Student: The target is the F-box/LRR-repeat protein 2-like from Vespa: MRCDFIEITKCRNLTSVRLRGCDWVTTDFLLSLVRYNRNLRRLVLADCYQISDEAVESMFEFLTTLTDLSLEKTAITDKSLLAMVEHGVTAIEYLDLRYCHGITDYGLMLLRPLRSMKRLWILGCRSITERGLASFRERMEIDLSPRPICAIRPPSLQV

The starting minibinder is: MRKRELVLTHRIKSDVSQKEFYELVQEFLRRAREIIEEAEEEGLLSLTEMDIPQSPNGFLTLRVR

Backbone model:
Amino acid sequence: MRCDFIEITKCRNLTSVRLRGCDWVTTDFLLSLVRYNRNLRRLVLADCYQISDEAVESMFEFLTTLTDLSLEKTAITDKSLLAMVEHGVTAIEYLDLRYCHGITDYGLMLLRPLRSMKRLWILGCRSITERGLASFRERMEIDLSPRPICAIRPPSLQV
Amino acid sequence: MRKRELVLTHRIKSDVSQKEFYELVQEFLRRAREIIEEAEEEGLLSLTEMDIPQSPNGFLTLRVR
């Protein structure tokens, strides 16, 4: 089964995209999306099983304007967090990493330079300990709620 | 005078298979894009937000400004 959504990515003015459990979301789709929509601020890729470190690393080469990012239930590791910092994704405020089993205390330490962060979701990250969280609790809200919410806030744009 | 905004919302029935769900989403987006692309080329409207749900019980939402 093939669903070809690539043409919708060529809309040039997307600022908020939510894709949840979308098995058809490939690396090629993601790269087309971010290359055509350079002002994207909110991106949810929750439970998009094809998204891994390679896709996310490549995405950050083009997209540094994000304020809200969810990678919940994806196969990313600390490598993705390193790429976020190395590419200067410095406007990030809300980061959802729930059930990302490849994220460790080391990965959290990599996020220290990101002074814009306000809330981090980590429920289900089995390799994160209280020791890893200690340096963050004074700077941002750590959400450990047992009922995960895809809490990427709506755009603060007027309506 | 405030800029007008169009919200396209499509509810997908819960009794469709995952494959049928993807086909319906693709067709909806294709049709919406044809309309939006013309308006974007003329500078009238732009697609700014896209929300595709995890399952058929959700709403597919496009925001055009």
């Amino acid at each position: 089964m093939r669903c070809d959504f690539i043409e919708i990515t060529k809309c040039r003015n997307l600022t908020s995209v939510r894709l949840r459990g979308c098995d058809w979301v490939t690396t090629d789709f993601l790269l087309s999306l971010v290359r055509y929509n350079r002002n994207l601020r909110r991106l949810v890729l929750a439970d998009c099983y094809q998204i891994s470190d390679e896709a996310v690393e490549s995405m950050f080469e083009f997209l540094t304007t994000l304020t809200d990012l969810s990678l919940e239930k994806t196969a990313i590791t600390d490598k993705s967090l390193l790429a976020m910092v190395e590419h200067g994704v410095t406007a990030i405020e809300y980061l959802d990493l729930r059930y990302c089993h490849g994220i460790t205390d080391y990965g959290l330490m990599l996020l220290r330079p990101l002074r814009s962060m306000k809330r981090l979701w980590i429920l289900g990250c089995r390799s994160i300990t209280e020791r890893g969280l200690a340096s963050f609790r004074e700077r941002m809200e750590i959400d450990l709620s047992p009922r995960p919410i895809c809490a990427i806030r709506p755009p603060s744009l007027q309506v | 005078m405030r800029k007008r905004e169009l919200v396209l919302t499509h509810r997908i029935k819960s009794d469709v298979s995952q494959k049928e769900f993807y086909e319906l989403v693709q067709e909806f987006l294709r049709r919406a894009r044809e309309i939006i692309e013309e308006a974007e080329e003329e500078g009238l409207l732009s697609l700014t937000e896209m929300d595709i749900p995890q399952s058929p019980n959700g709403f597919l939402t496009l925001r055009v400004r």

All structures and effects on binding here are computed, not measured.

What do the binder changes R33F and E40Y do?

Tutor: Together they are expected to hurt. Helix residue R33 forms a salt bridge with target E7, which phenylalanine cannot do, while E40 only grazes the target. The candidate has no reliable pose, so neither change can be singled out.

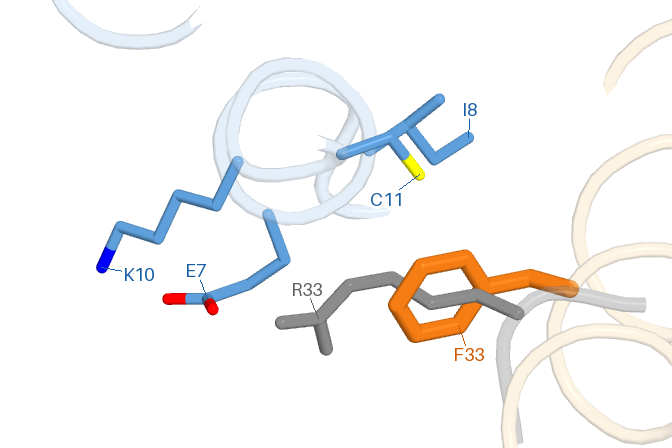
R33F near target E7, I8, K10 and C11, with the old side chain gray, the new one orange and target residues blue. Throughout, dashed lines are the polar contacts of just the one model drawn; the description keeps to bonds found in a majority of the models.

Student: What about V25A with L47I?

Tutor: Computed binding holds steady. A25 still touches target F5, while loop residue 47 keeps target C11 but loses I8 and L14. Neither change is kept.

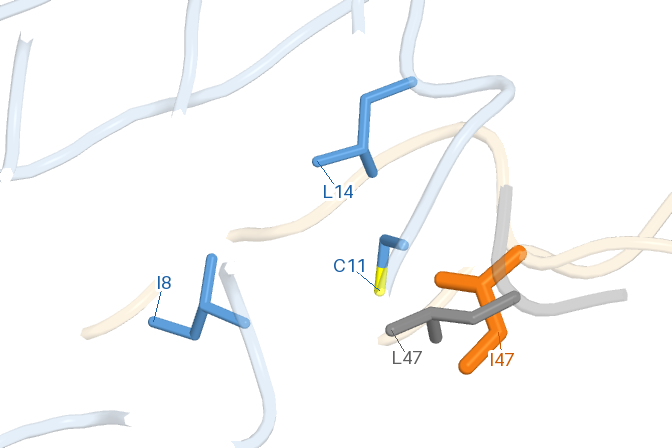
L47I beside target I8, C11 and L14.

Student: And L47F with I52V?

Tutor: Computed binding goes down. Binder I52 sits on a strand that pairs with the target's, its side chain against target L19, C22 and W24. Valine may fill that patch less well, but the pose is uncertain and L47F could also be responsible.

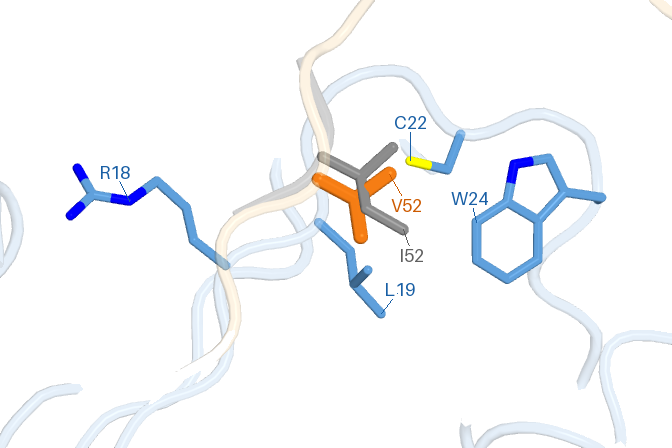
I52V among target R18, L19, C22 and W24.

Student: How do M50H and I52F fare?

Tutor: They are expected to reduce affinity. M50, on the same binder strand, rests against target I8 and V17. Rings may fit these hydrophobic sites poorly, though there is no dependable pose to confirm it.

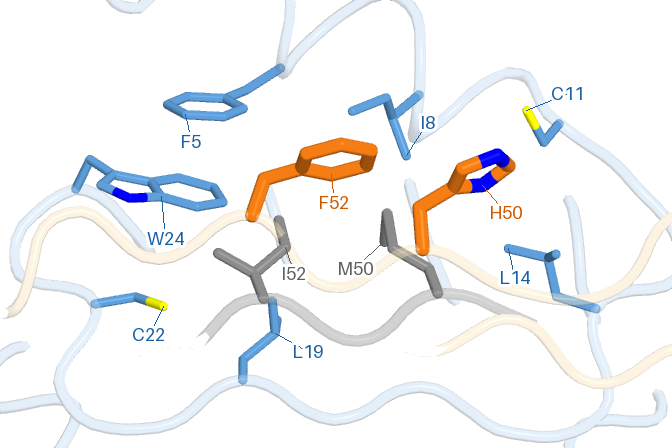
I52F and M50H with target F5, I8, L14, L19 and W24.

Student: What does T48D do alone?

Tutor: It is expected to hurt. T48 hydrogen-bonds through its backbone to target T15 and S16. The candidate's placement is unclear, but aspartate generally suits strands poorly and might unsettle that pairing.

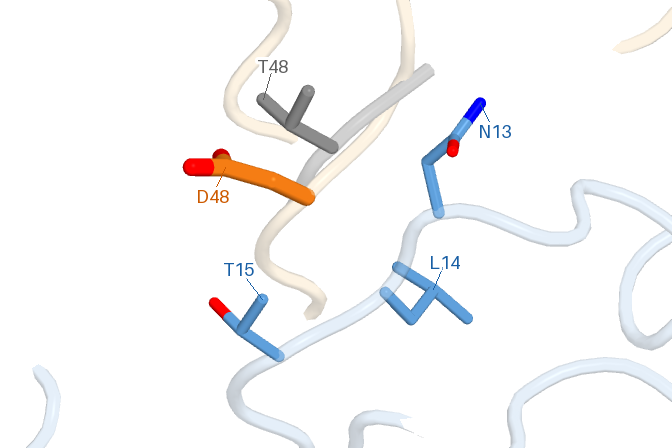
T48D beside target N13, L14 and T15.

Student: And T48A together with L47V?

Tutor: Predicted affinity is about the same. A48 preserves the backbone bonds, suggesting threonine's side chain is dispensable. V47 loses leucine's packing, the binder shifts, and its L29 and R30 reach target E7. The start remains the best design so far.

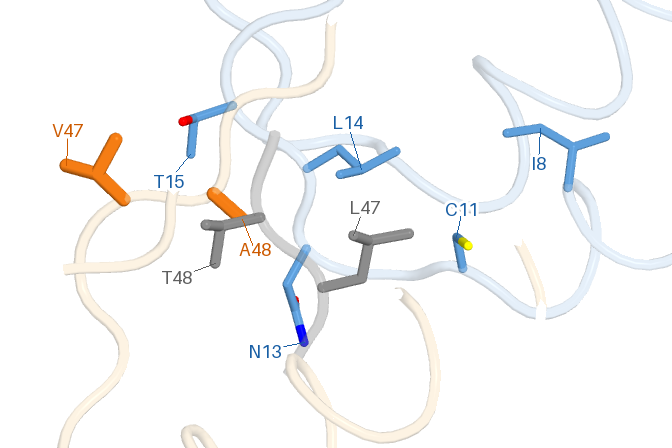
T48A and L47V near target I8, C11, N13, L14 and T15.

Student: What happens with R33F and Q54H?

Tutor: Computed binding goes up, and both changes carry forward. F33 gives up the salt bridge to lie against target I8 and C11. H54 stays against target R20 and G21, without glutamine's hydrogen bonds. Binder V25 and L29 now also reach target W24, so better hydrophobic packing may explain the gain, though neither change is tested alone.

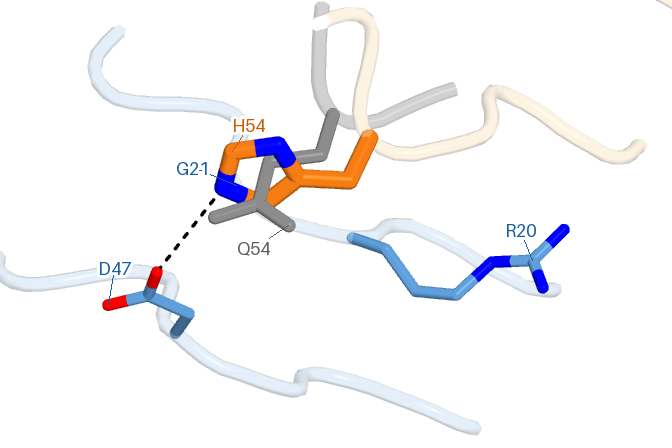
Q54H near target R20, G21 and D47.

Student: What does V25A do to this new design?

Tutor: It is expected to hurt badly. V25 now touches both F5 and W24 on the target, and alanine may be too small to span them; no trustworthy pose emerges. That might explain why it is tolerated earlier, when V25 touches only F5.

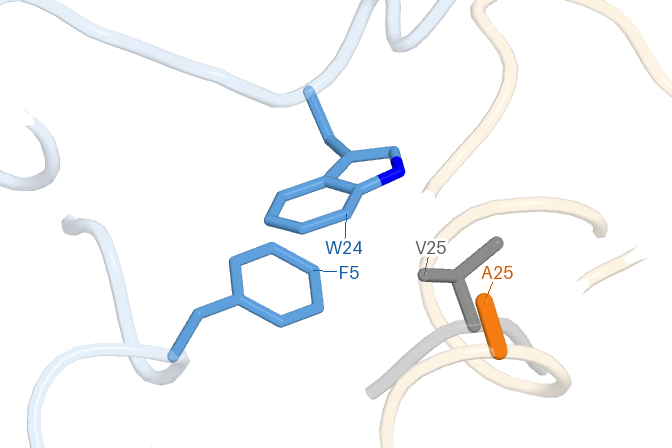
V25A, laid onto the earlier design's pose, with target F5 and W24.

Student: And if Q18E accompanies V25A?

Tutor: Computed binding again goes down sharply. Binder Q18 only brushes target Y49, and the candidate cannot be placed reliably. Losing the valine seems enough to account for the drop.

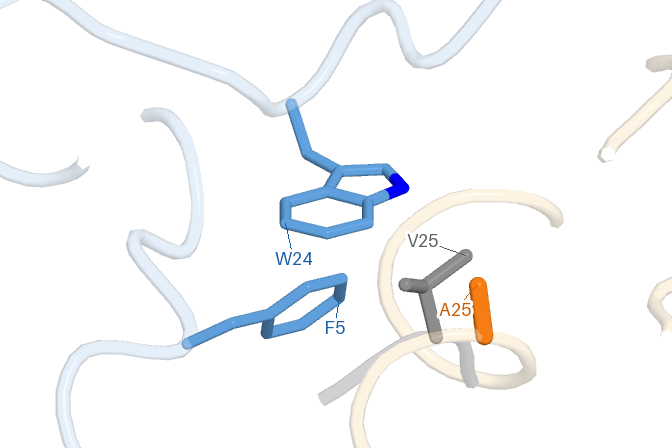
V25A beside target F5 and W24.

Student: What about I52D?

Tutor: It is expected to reduce affinity greatly. The pose is unresolved, but burying a charge against target L19, C22 and W24, where isoleucine fits, would probably be costly.

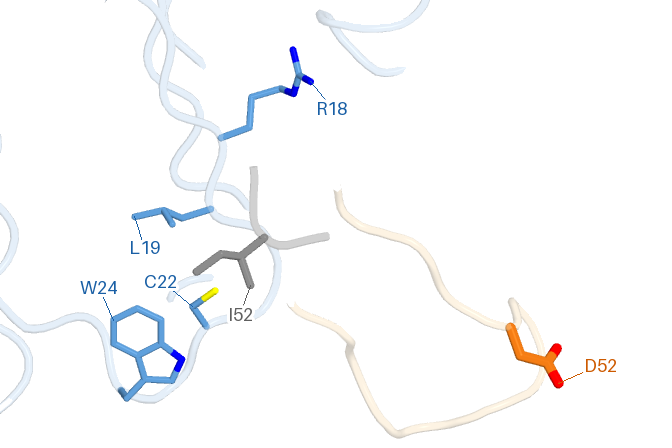
I52D, laid onto the earlier design's pose, with target R18, L19, C22 and W24.

Student: And P53K, one position along?

Tutor: Computed binding goes up substantially, making this the best design so far. Proline hardly meets target R20, whereas lysine lies against it despite their like charges. Binder F33 also reaches target K10, and binder L62 meets target I8. Removing proline may let the strand settle better.

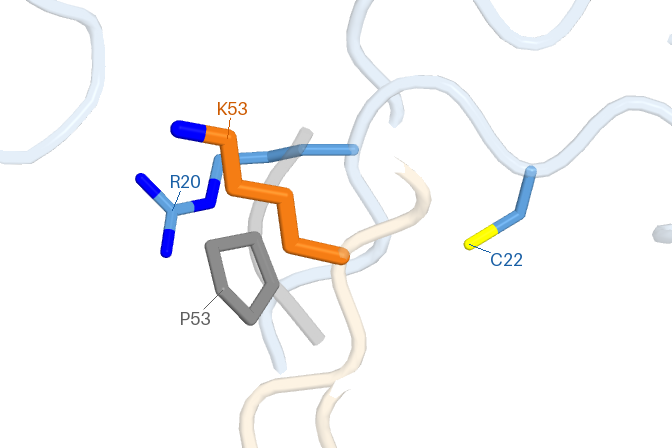
P53K near target R20 and C22.

Student: How do V25D and L29Q compare?

Tutor: They are expected to hurt severely. D25 loses target F5 and scarcely reaches W24, while Q29 keeps both but loses target I8. Binder F21 and Y22 also leave W24. Polar groups seem ill suited to this aromatic patch, though their separate effects are unknown.

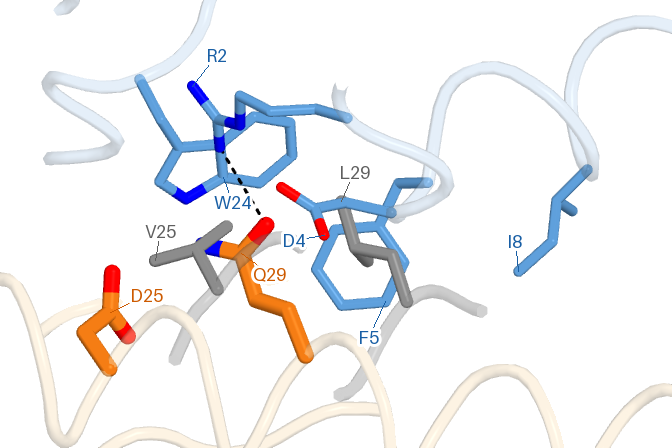
L29Q and V25D with target R2, D4, F5, I8 and W24.

Student: What about T48Q with I52P?

Tutor: Computed binding goes down steeply. I52 makes backbone hydrogen bonds with target R18 and R20, and proline lacks the amide hydrogen such pairing needs. That is a plausible cause, but no firm pose supports it and T48Q may contribute.

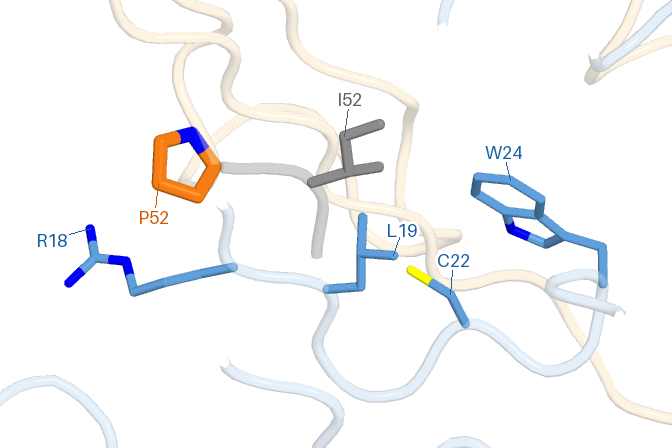
I52P, laid onto the earlier design's pose, with target R18, L19, C22 and W24.

Student: And S14K with L47V?

Tutor: The pair is expected to enhance affinity, and both are kept. Loop residue S14 has no lasting contact, but K14 forms a salt bridge with target D23 and a hydrogen bond to the backbone of target G21. V47 gives up packing against target C11 and L14. Lysine is the likelier contributor, though no candidate isolates it.

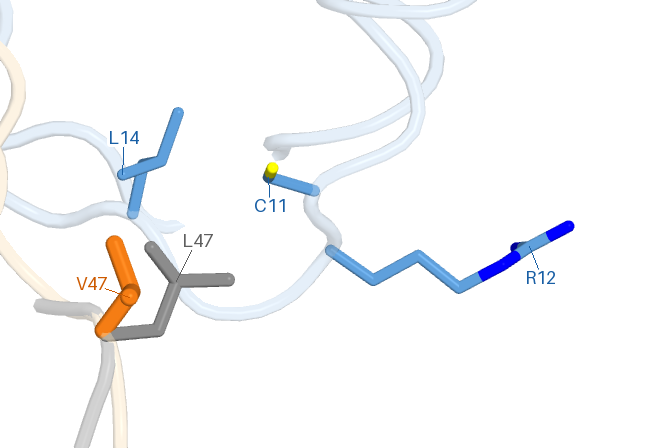
L47V near target C11, R12 and L14.

Student: What does reversing a charge with K53E do?

Tutor: Computed binding hardly moves, so K53 stays. Glutamate also lies against target R20, while binder D51 loses its salt bridge to that arginine. Both charges being tolerated suggests that the earlier gain comes from replacing proline.

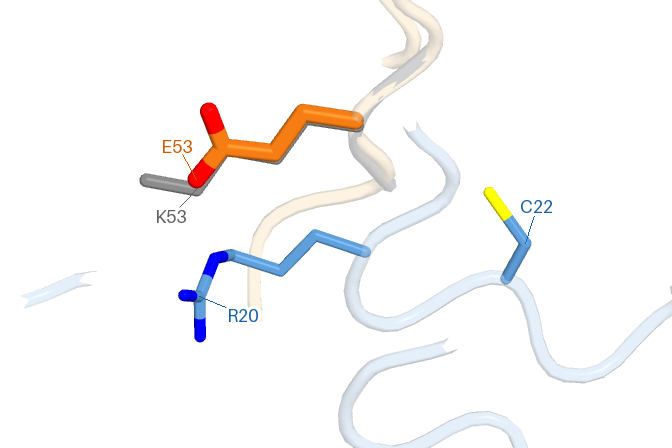
K53E beside target R20 and C22.

Student: And K53E combined with R4K?

Tutor: No real difference is predicted. Binder position 4 has no persistent target contact with either residue, and E53 behaves as before. Neither is adopted.

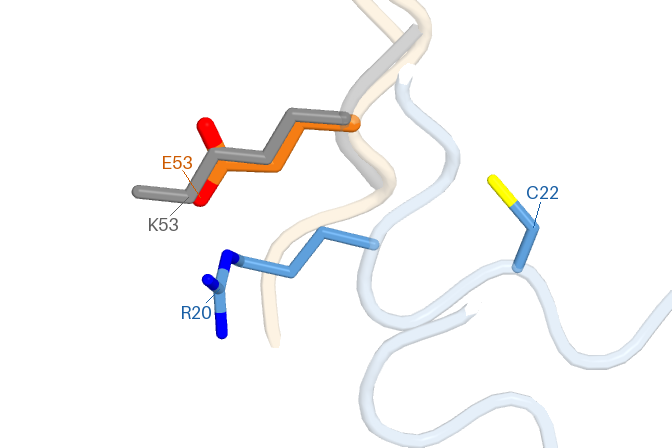
K53E in this candidate, with target R20 and C22.

Student: What about F21R on the helix?

Tutor: It is expected neither to help nor to hurt. R21 trades packing against target D23 and W24 for a salt bridge to D23, while binder K14 loses its own. One bridge seems simply to replace another, and F21 stays.

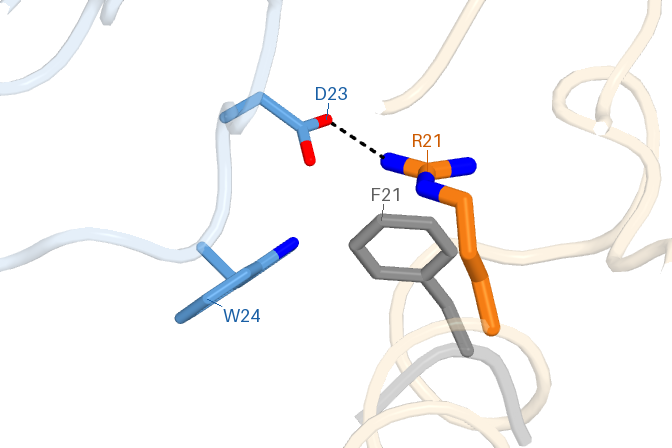
F21R beside target D23 and W24.

Student: And E23Q?

Tutor: Predicted affinity is essentially unchanged. Neither side chain at this binder helix position steadily engages the target, and E23 remains.

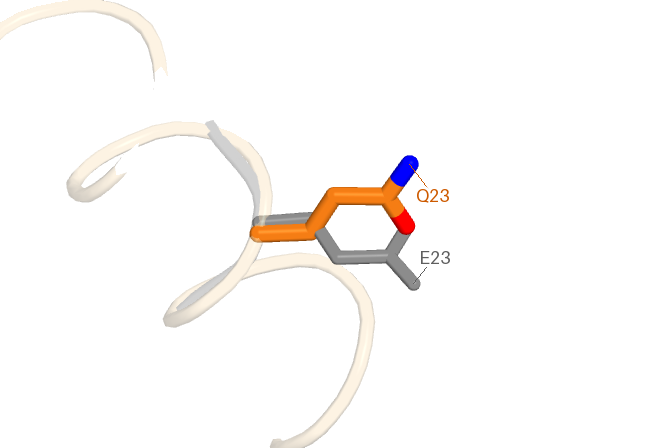
E23Q, with no target residue close enough to draw.

Student: How does T48E fare?

Tutor: Computed binding stays level, and T48 is retained. E48 keeps the backbone bonds to target T15 and S16. Negative charge alone therefore seems unlikely to explain the aspartate result, although the surrounding design differs.

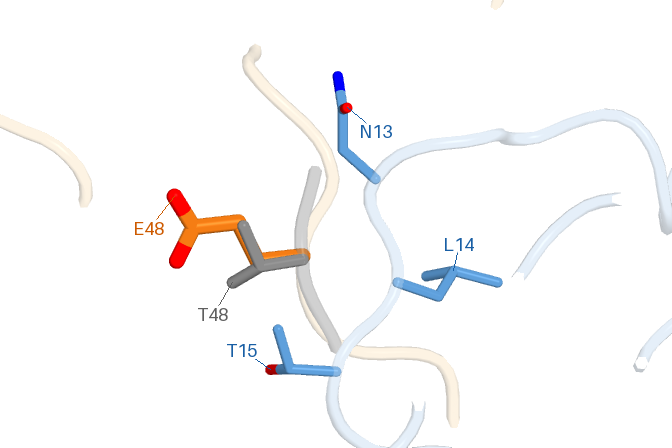
T48E beside target N13, L14 and T15.

Student: Which design is best overall?

Tutor: The one carrying S14K, R33F, L47V, P53K and Q54H, whose interface is confidently modelled and whose computed binding is far above the start's: MRKRELVLTHRIKKDVSQKEFYELVQEFLRRAFEIIEEAEEEGLLSVTEMDIKHSPNGFLTLRVR

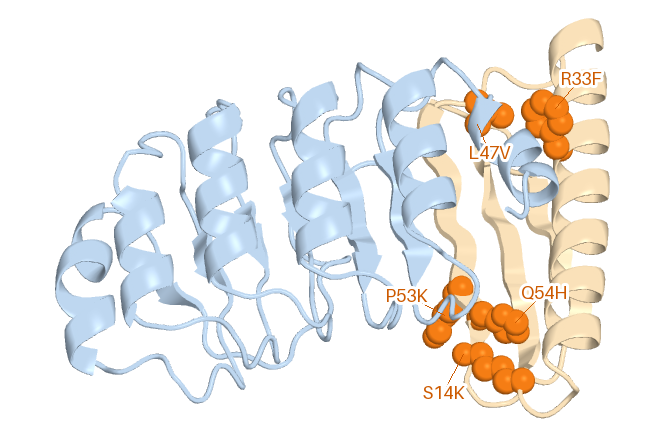
The final complex, with the target pale blue, the binder pale orange and side chains that differ from the start as orange spheres.

Student: What does this target want from a binder?

Tutor: The predictions favor a binder strand, residues 48 to 54, whose backbone pairs with the target from T15 to R20. Its M50 and I52 supply hydrophobic packing, and D51 forms salt bridges with target R18 and R20. Position 53 does well with a long side chain of either charge.

On the binder helix, they favor aromatic or hydrophobic residues at 22, 25 and 29 over target F5 and W24. Binder F33 against target I8 and C11, and binder K14 beside target D23, each belong to a favored pair of changes. Positions 21 and 47 allow some variety.

They disfavor charge at 52, aspartate at 48, proline in the pairing strand, polar replacements at 25 and 29 together, and shrinking V25 once it touches both target rings.